# Minibinder designs against a DUF3368 domain-containing protein

The target is a DUF3368 domain-containing protein from a Candidatus Woesearchaeota archaeon.

Target sequence: MAKVVVVNSSPIIAFGKIGRLEILSKLFSNIHISEQVYKEIIFKPNYAETIAVKKAVEEDNWVKVHKSREVTNLLGVGESSSLGLALKLKQPLIIDDKKAVFIANTLGIECHGTLYVILLALKKKIIMNKKEAIDVVNHLISNKLYLSSDVLSEFYAMLEKIKV

Starting binder sequence: MSADEVRLAVIRLFLRFVNGEITDDELEDEFIRIIRENRDKFTLEEILELIKAIEKVVKKRGYDLSGYNLRIN

Backbone model:
């Protein structure tokens, strides 16, 4: 099933840092980011995640960059422009910020965090088994993705329910 | 419902929370439901103002907004 999503900086950087950006390209036919998100990513040009995302945008063309309105000062620039892009395109949003998720839910925008992407990848057999899913989460944590205890607890509860 | 009727429903919901009749999770879920069902009656800016209000209400009780979603349905 082909799916189109808007992605904020945190999820795309997180997968880039662990060398698993292909999870996004295998799950979603088109990935959209705001110019503000792209500028944030490429600000540090020599990091592995920066190189990977630039390649996805500039060479492989599976990440598309868009102008977007920053729709609220309640959020950071990346989150606000990602929400604005999701509203404009009427597409789901991948974002980790709690307040942004609350706003998106209130507006009726489908939205999910980075750990949802891992659960979906497991369900779609892009991540082959539960051990690999846990290893991916551990790599994300080791590479400074902040995950609260309640999010991790919900992830493990959902992981148990998936029959693979 | 009119926009004014929706705002009154939100105020009543906030009062129930302040009075201890519902939890912070119940407040948030019901707020989301009320606004989504009446989305067409508000501008984006009006919704963001209501979200600012609920944030203040939950913070007074020592909570933050619980905006993380791992639904796989």
């Amino acid at each position: 099933m082909a799916k189109v999503v808007v992605v904020n900086s945190s999820p795309i950087i997180a997968f880039g840092k662990i060398g698993r950006l292909e999870i996004l390209s295998k799950l979603f036919s088109n990935i959209h980011i705001s110019e503000q998100v792209y500028k944030e990513i490429i600000f540090k040009p020599n990091y592995a995640e920066t190189i990977a995302v630039k390649k996805a945008v500039e060479e492989d063309n599976w990440v598309k960059v868009h102008k977007s309105r920053e729709v609220t000062n309640l959020l950071g620039v990346g989150e606000s422009s990602s929400l604005g892009l999701a509203l404009k395109l009427k597409q789901p949003l991948i974002i980790d910020d709690k307040k942004a998720v609350f706003i998106a839910n209130t507006l009726g925008i489908e939205c999910h965090g980075t750990l949802y992407v891992i659960l979906l990848a497991l369900k779609k057999k892009i991540i082959m088994n539960k051990k690999e899913a846990i290893d991916v989460v551990n790599h994300l944590i080791s590479n400074k993705l902040y995950l609260s205890s309640d999010v991790l607890s919900e992830f493990y509860a959902m992981l148990e329910k998936i029959k693979v | 419902m009119s926009a004014d009727e929706v705002r009154l429903a939100v105020i009543r919901l906030f009062l129930r929370f302040v009075n201890g009749e519902i939890t912070d999770d119940e407040l948030e879920d019901e707020f989301i439901r009320i606004i989504r069902e009446n989305r067409d009656k508000f501008t984006l800016e009006e919704i963001l103002e209501l979200i600012k209000a609920i944030e203040k209400v939950v913070k007074k009780r020592g909570y933050d907004l619980s905006g993380y979603n791992l639904r796989i349905n």

All structures and binding outcomes here are computed predictions, not measurements.

Design 1. Versus the starting binder, Asn69→Phe with Ile72→His is predicted to bind far worse. In the binder's C-terminal loop, Asn69 only grazes the target, while Ile72 rests on target Tyr116 and Leu119. Polar histidine may suit that hydrophobic patch poorly, but the variant has no reliable pose and neither change can be singled out. The starting binder remains the current lead.

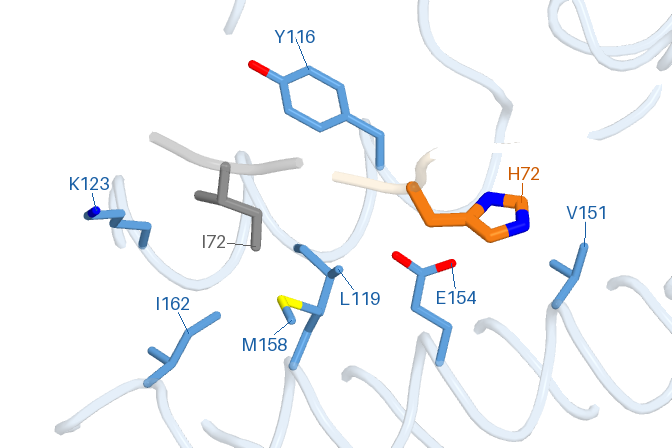
Ile72→His overlaid on the earlier pose, with the old side chain gray, the new one orange and target residues, including Tyr116 and Leu119, blue. These views use one predicted model apiece and draw its polar contacts as dashes; a bond that most other predictions lack is treated as absent in the text.

Design 2. On this prediction, Ile35→His with Tyr68→Asn would make binding much weaker. Binder Ile35, in helix 2, lies against target Thr106, and loop residue Tyr68 against target Asp96 and Val151. Both substitutions give up nonpolar surface, a possible cause, though the variant cannot be placed with confidence.

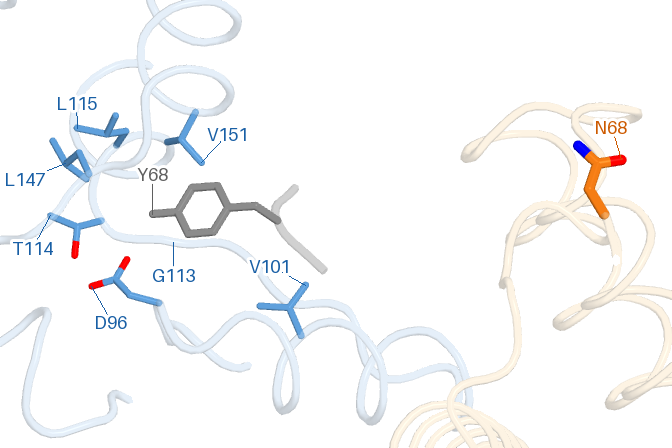
Tyr68→Asn overlaid on the earlier pose, near target Asp96 and Val151.

Design 3. Next to the current lead, the Glu28→Gln variant is predicted to bind far better, and it becomes the lead. Both side chains reach from helix 2 to target Phe102, so a neutral amide probably suits that aromatic ring better than a carboxylate, which is costly to shield from water. Elsewhere, some packing is lost and binder Lys59 approaches the like-charged target Lys99, neither of which explains the gain.

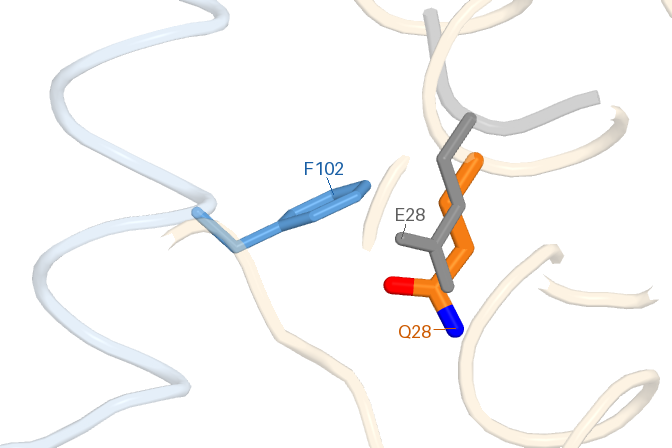
Glu28→Gln beside target Phe102.

Design 4. The modeled complex suggests that Lys52→Ala with Leu70→Asn leaves binding about unchanged, so neither is kept. In helix 3, alanine still meets target Leu74. Binder Leu70 lies against target Leu115, Tyr116, Glu154 and Phe155, whereas asparagine hydrogen-bonds to target Lys98 and Asp150. The new polar contacts may offset the lost packing.

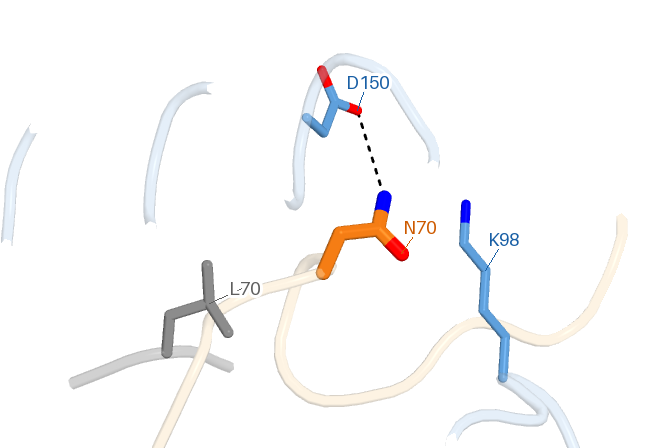
Leu70→Asn near target Lys98 and Asp150, with the old binder overlaid on the new pose.

Design 5. With Arg36→Leu and Ile47→Leu in place, the binder is expected to bind far worse. Arg36, in helix 2, donates a hydrogen bond to the backbone of target Asn105, which a leucine side chain cannot do. Ile47, in helix 3, touches target Leu107, where altered branching could also matter. No dependable pose emerges to distinguish these explanations.

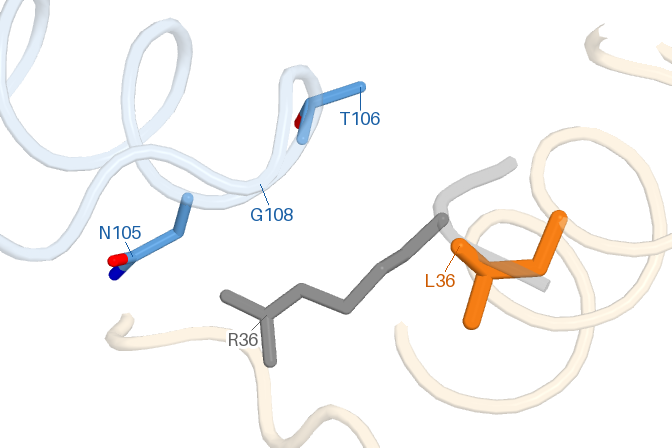
Arg36→Leu beside target Asn105, Thr106 and Gly108.

Design 6. Predicted binding after Ile51→Leu and Ile72→Met is far worse than that of the current lead. Leu51 in helix 3 retains target Phe102, Ile103 and Thr106, while Met72 in the loop trades target Leu120 and Lys123 for Met158. The binder's Gly67 backbone also loses its hydrogen bond to target Asn105. Both replacements are hydrophobic, which suggests a problem of shape.

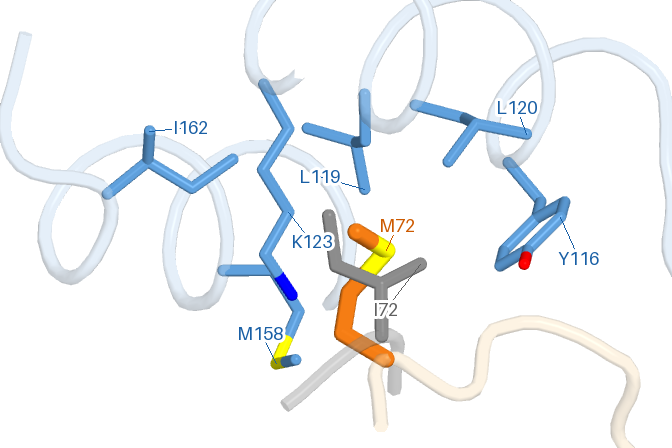
Ile72→Met near target Tyr116, Leu119 and Met158.

Design 7. Versus the current lead, Glu55→Asp with Asn69→Ser binds better in the prediction, and both are carried forward. The shorter Asp55 in helix 3 preserves the salt bridge to target Lys99. Ser69 makes a backbone hydrogen bond to target His112, which asparagine only brushed. A smaller side chain may let the loop settle closer, although either substitution could be responsible.

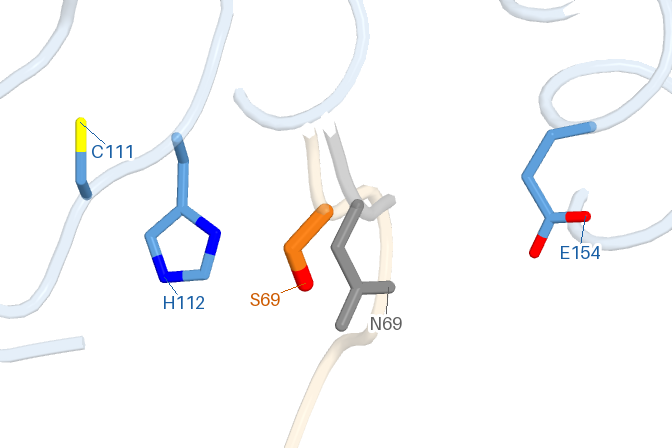
Asn69→Ser near target Cys111, His112 and Glu154.

Design 8. On this prediction, Glu45→Asp with Leu65→Phe would make binding much weaker. Asp45 in helix 3 still pairs with target Arg69, and Phe65 in the loop still meets target Lys99 and Phe102. Further along, binder Ser66 loses target Lys98, and binder Tyr68 shifts from target Glu154 to Gly113. The larger ring may displace the loop, but the contacts hardly explain so large a drop.

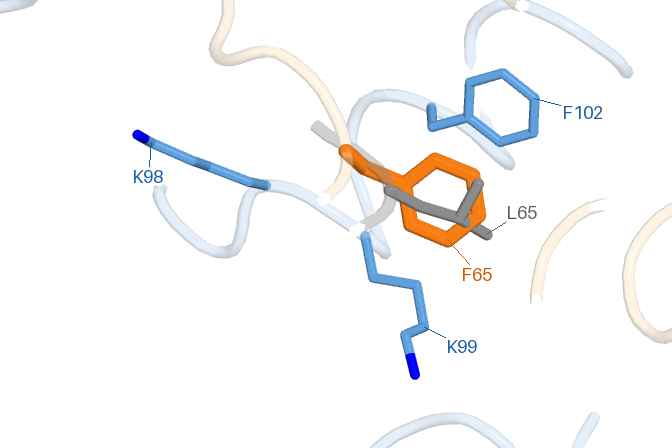
Leu65→Phe beside target Lys98, Lys99 and Phe102.

Design 9. Next to the current lead, the Arg71→Phe variant is predicted to bind far worse. The loop arginine only skims target His112, Tyr116 and Met158, and phenylalanine finds no stable contact. A hydrophobic ring offers little unless it is buried, though that scarcely accounts for the size of the loss.

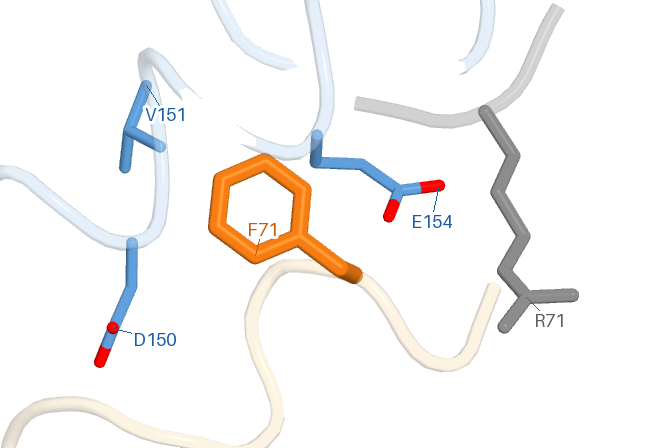
Arg71→Phe with target Asp150, Val151 and Glu154, the old binder overlaid on the new pose.

Design 10. Modeling suggests that Leu48→Met greatly loosens binding. Leu48, in helix 3, makes only glancing contact with target Val71, Thr72 and Ile103, and the variant has no trustworthy pose. Methionine is longer and more flexible, but such light contacts leave the result unexplained.

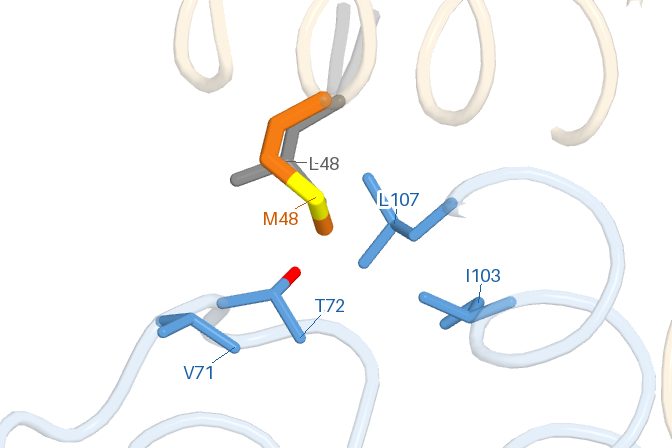
Leu48→Met near target Val71, Thr72 and Ile103.

Design 11. With Asp24→Val and Lys52→Glu in place, the binder is expected to bind better, and this becomes the current lead. Position 24 in helix 2 has no lasting target contact either way. Glu52 keeps the contact with target Leu74, and binder Ile32 gains target Thr106. Helix 3 faces target Arg69 and Lys99, so a more negative charge may help, though the substitutions are not tested separately.

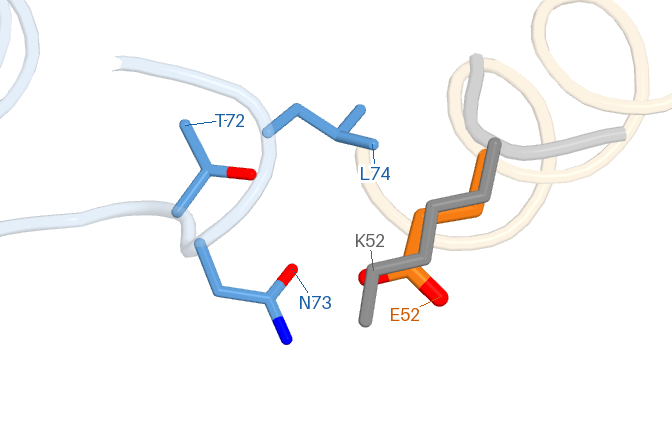
Lys52→Glu beside target Thr72, Asn73 and Leu74.

Design 12. Computed binding after Leu44→Tyr is worse than that of the current lead. Leu44, in helix 3, nestles against target Leu87 and Leu107. Tyrosine gains a hydrogen bond to target Arg69 but gives up Leu107, suggesting that the aliphatic fit is worth more than the added polar contact.

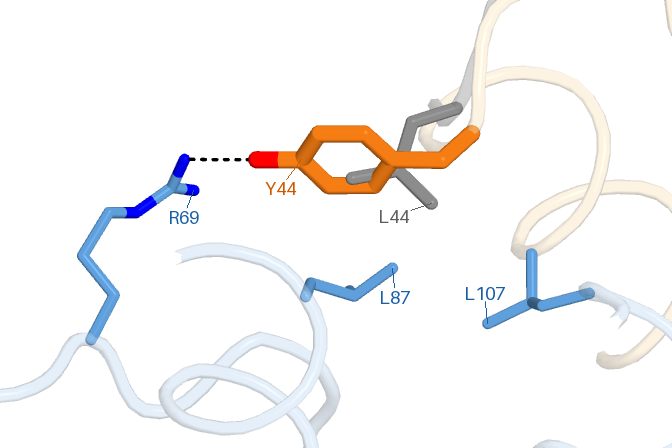
Leu44→Tyr among target Arg69, Leu87 and Leu107.

Design 13. Versus the current lead, Phe31→Arg with Tyr68→Lys is predicted to bind far worse. Phe31, in helix 2, sits against target Phe102 and Thr106, and Tyr68 in the loop against target Val151. Each substitution puts a charge where a ring met nonpolar surface. Either could be costly, and there is no reliable pose to inspect.

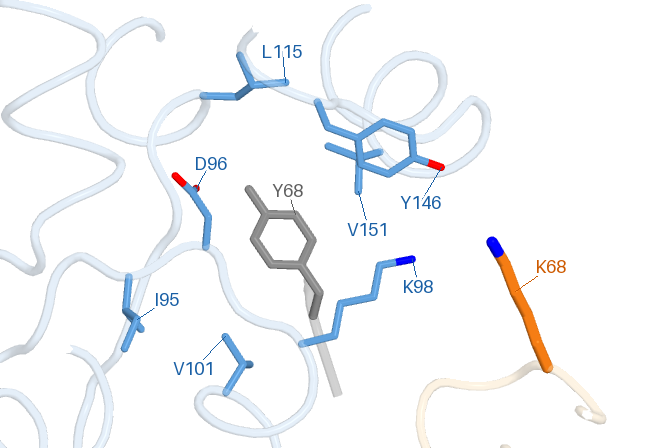
Tyr68→Lys overlaid on the earlier pose, near target Asp96, Val101 and Val151.

Design 14. On this prediction, Ile47→Glu with Gly67→Pro would make binding much weaker. Glu47 brings a carboxylate against the hydrophobic target Leu107. In the loop, Gly67 makes backbone hydrogen bonds to target Lys98 and Asn105, whereas proline, rigid and lacking an amide hydrogen, simply leans on target Lys98 and Val101. Both changes plausibly hurt.

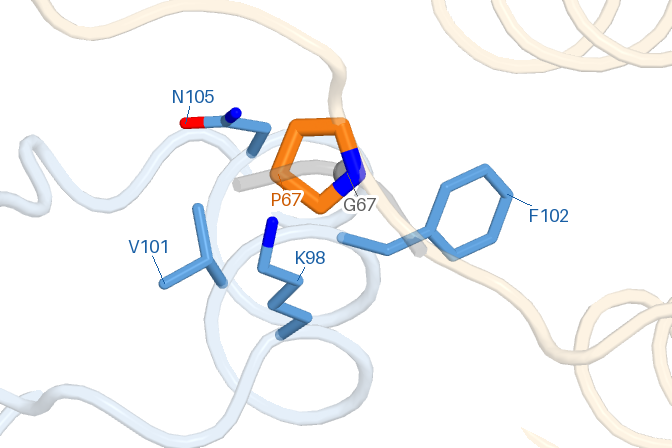
Gly67→Pro near target Lys98, Val101 and Asn105.

Design 15. Next to the current lead, the variant with Arg71→Phe and Ile72→Arg is predicted to bind about equally well, and it is not kept. Phe71 now covers target Tyr116, Leu119 and Met158, much of the patch that binder Ile72 held, while Arg72 finds no consistent partner. One hydrophobic anchor appears to replace another.

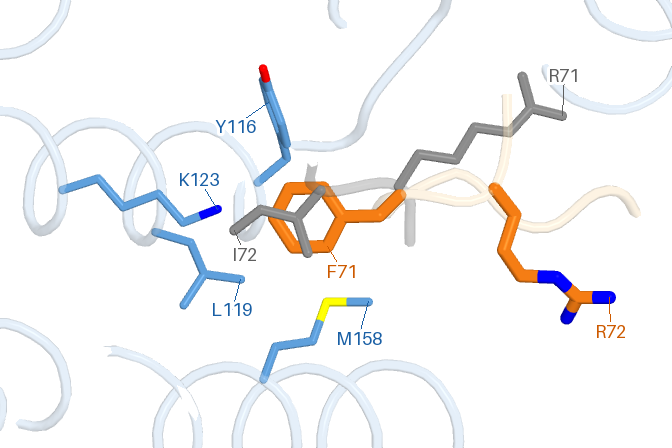
Arg71→Phe and Ile72→Arg near target Tyr116, Leu119 and Met158, with the old binder overlaid on the new pose.

Design 16. The modeled complex suggests that Phe31→Leu greatly loosens binding. Leucine still reaches target Phe102 but loses target Thr106. Binder Ile54 also parts from Phe102, and binder Leu65 from target Lys99. The full aromatic ring seems to support the surrounding packing in a way that a smaller hydrophobic group cannot.

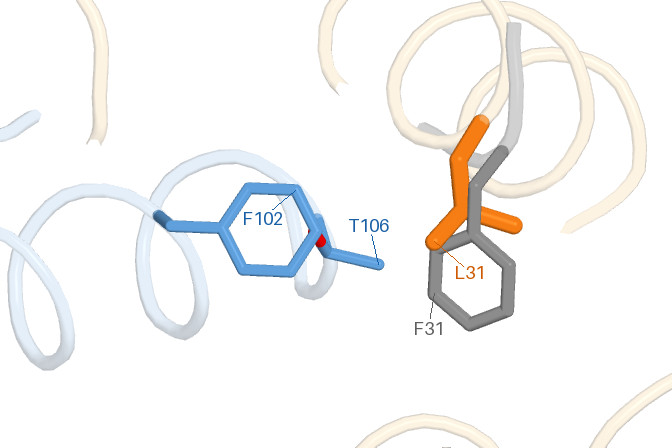
Phe31→Leu beside target Phe102 and Thr106.

Design 17. With Tyr68→Lys and Arg71→Phe in place, the binder is expected to bind better, and both join the current lead. Lys68 leaves target Val151, while Phe71 settles among target Leu115, Tyr116, Leu119, Glu154, Phe155 and Met158. Binder Leu70 withdraws from that patch, and Ile72 gains target His112. Since Arg71→Phe alone fares badly in design 9, losing the tyrosine may let the loop rearrange and bury the ring. Tolerance of Lys68 here also points to Phe31→Arg as the likelier problem in design 13.

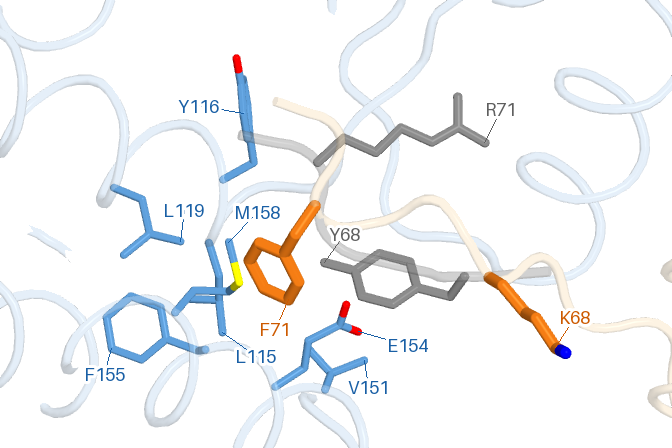
Tyr68→Lys and Arg71→Phe with target Leu115, Tyr116, Val151, Phe155 and Met158.

Design 18. Predicted binding after Glu45→Gln and Leu70→Ile is roughly on par with that of the current lead, which stays. Neutral Gln45 loses the salt bridge to target Arg69. Ile70 moves from target Gly113 to Tyr116 and Met158, while binder Phe71 loses target Tyr116 and Leu119. Binder Ser69 adds a backbone hydrogen bond to Gly113, so gains and losses may cancel.

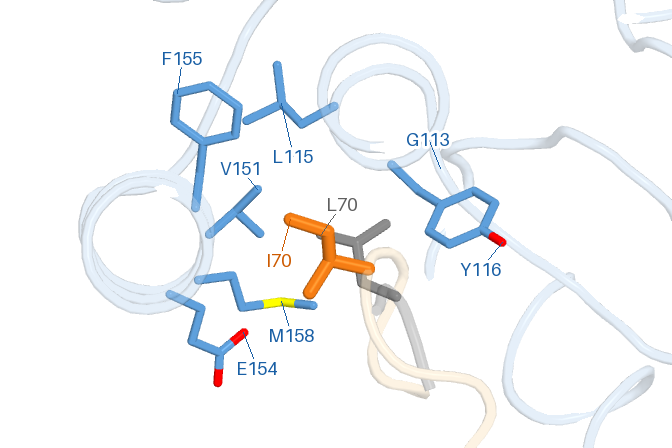
Leu70→Ile near target Gly113, Tyr116 and Met158.

The best binder overall is design 17, which has a confidently modeled interface and is predicted to bind far better than the start. It carries Asp24→Val, Glu28→Gln, Lys52→Glu, Glu55→Asp, Tyr68→Lys, Asn69→Ser and Arg71→Phe.

Final binder sequence: MSADEVRLAVIRLFLRFVNGEITVDELQDEFIRIIRENRDKFTLEEILELIEAIDKVVKKRGYDLSGKSLFIN

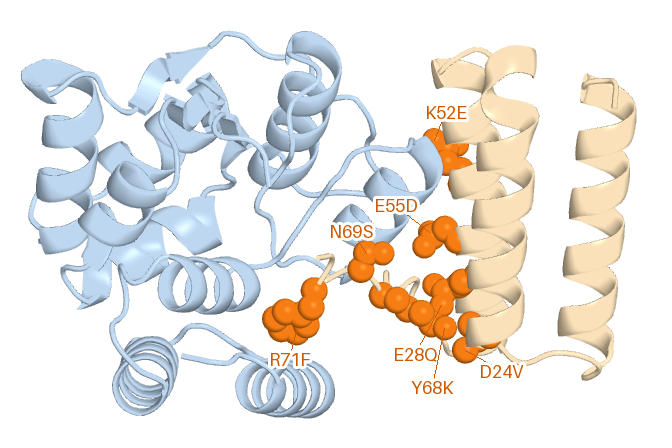
The final complex, with the target pale blue, the binder pale orange and side chains that differ from the start as orange spheres.

The predictions favor a binder whose helices fit closely around target Phe102, Ile103, Thr106 and Leu107. On the binder, that means aromatic Phe31, neutral Gln28, and branched aliphatic side chains at 32, 35, 44, 47, 48, 51 and 54. Around this core, Arg36 hydrogen-bonds to the target backbone, and acidic residues at 45 and 55 pair with target Arg69 and Lys99.

In the loop, they favor Gly67 for backbone hydrogen bonding, and a hydrophobic anchor on the target patch around Tyr116, Leu119 and Met158. Phe71 serves best there when accompanied by Lys68. The predictions argue against putting charge into the hydrophobic core or adding a ring that the loop cannot bury. Conservative swaps also need caution, since Phe31→Leu and Leu48→Met each sharply weaken predicted binding.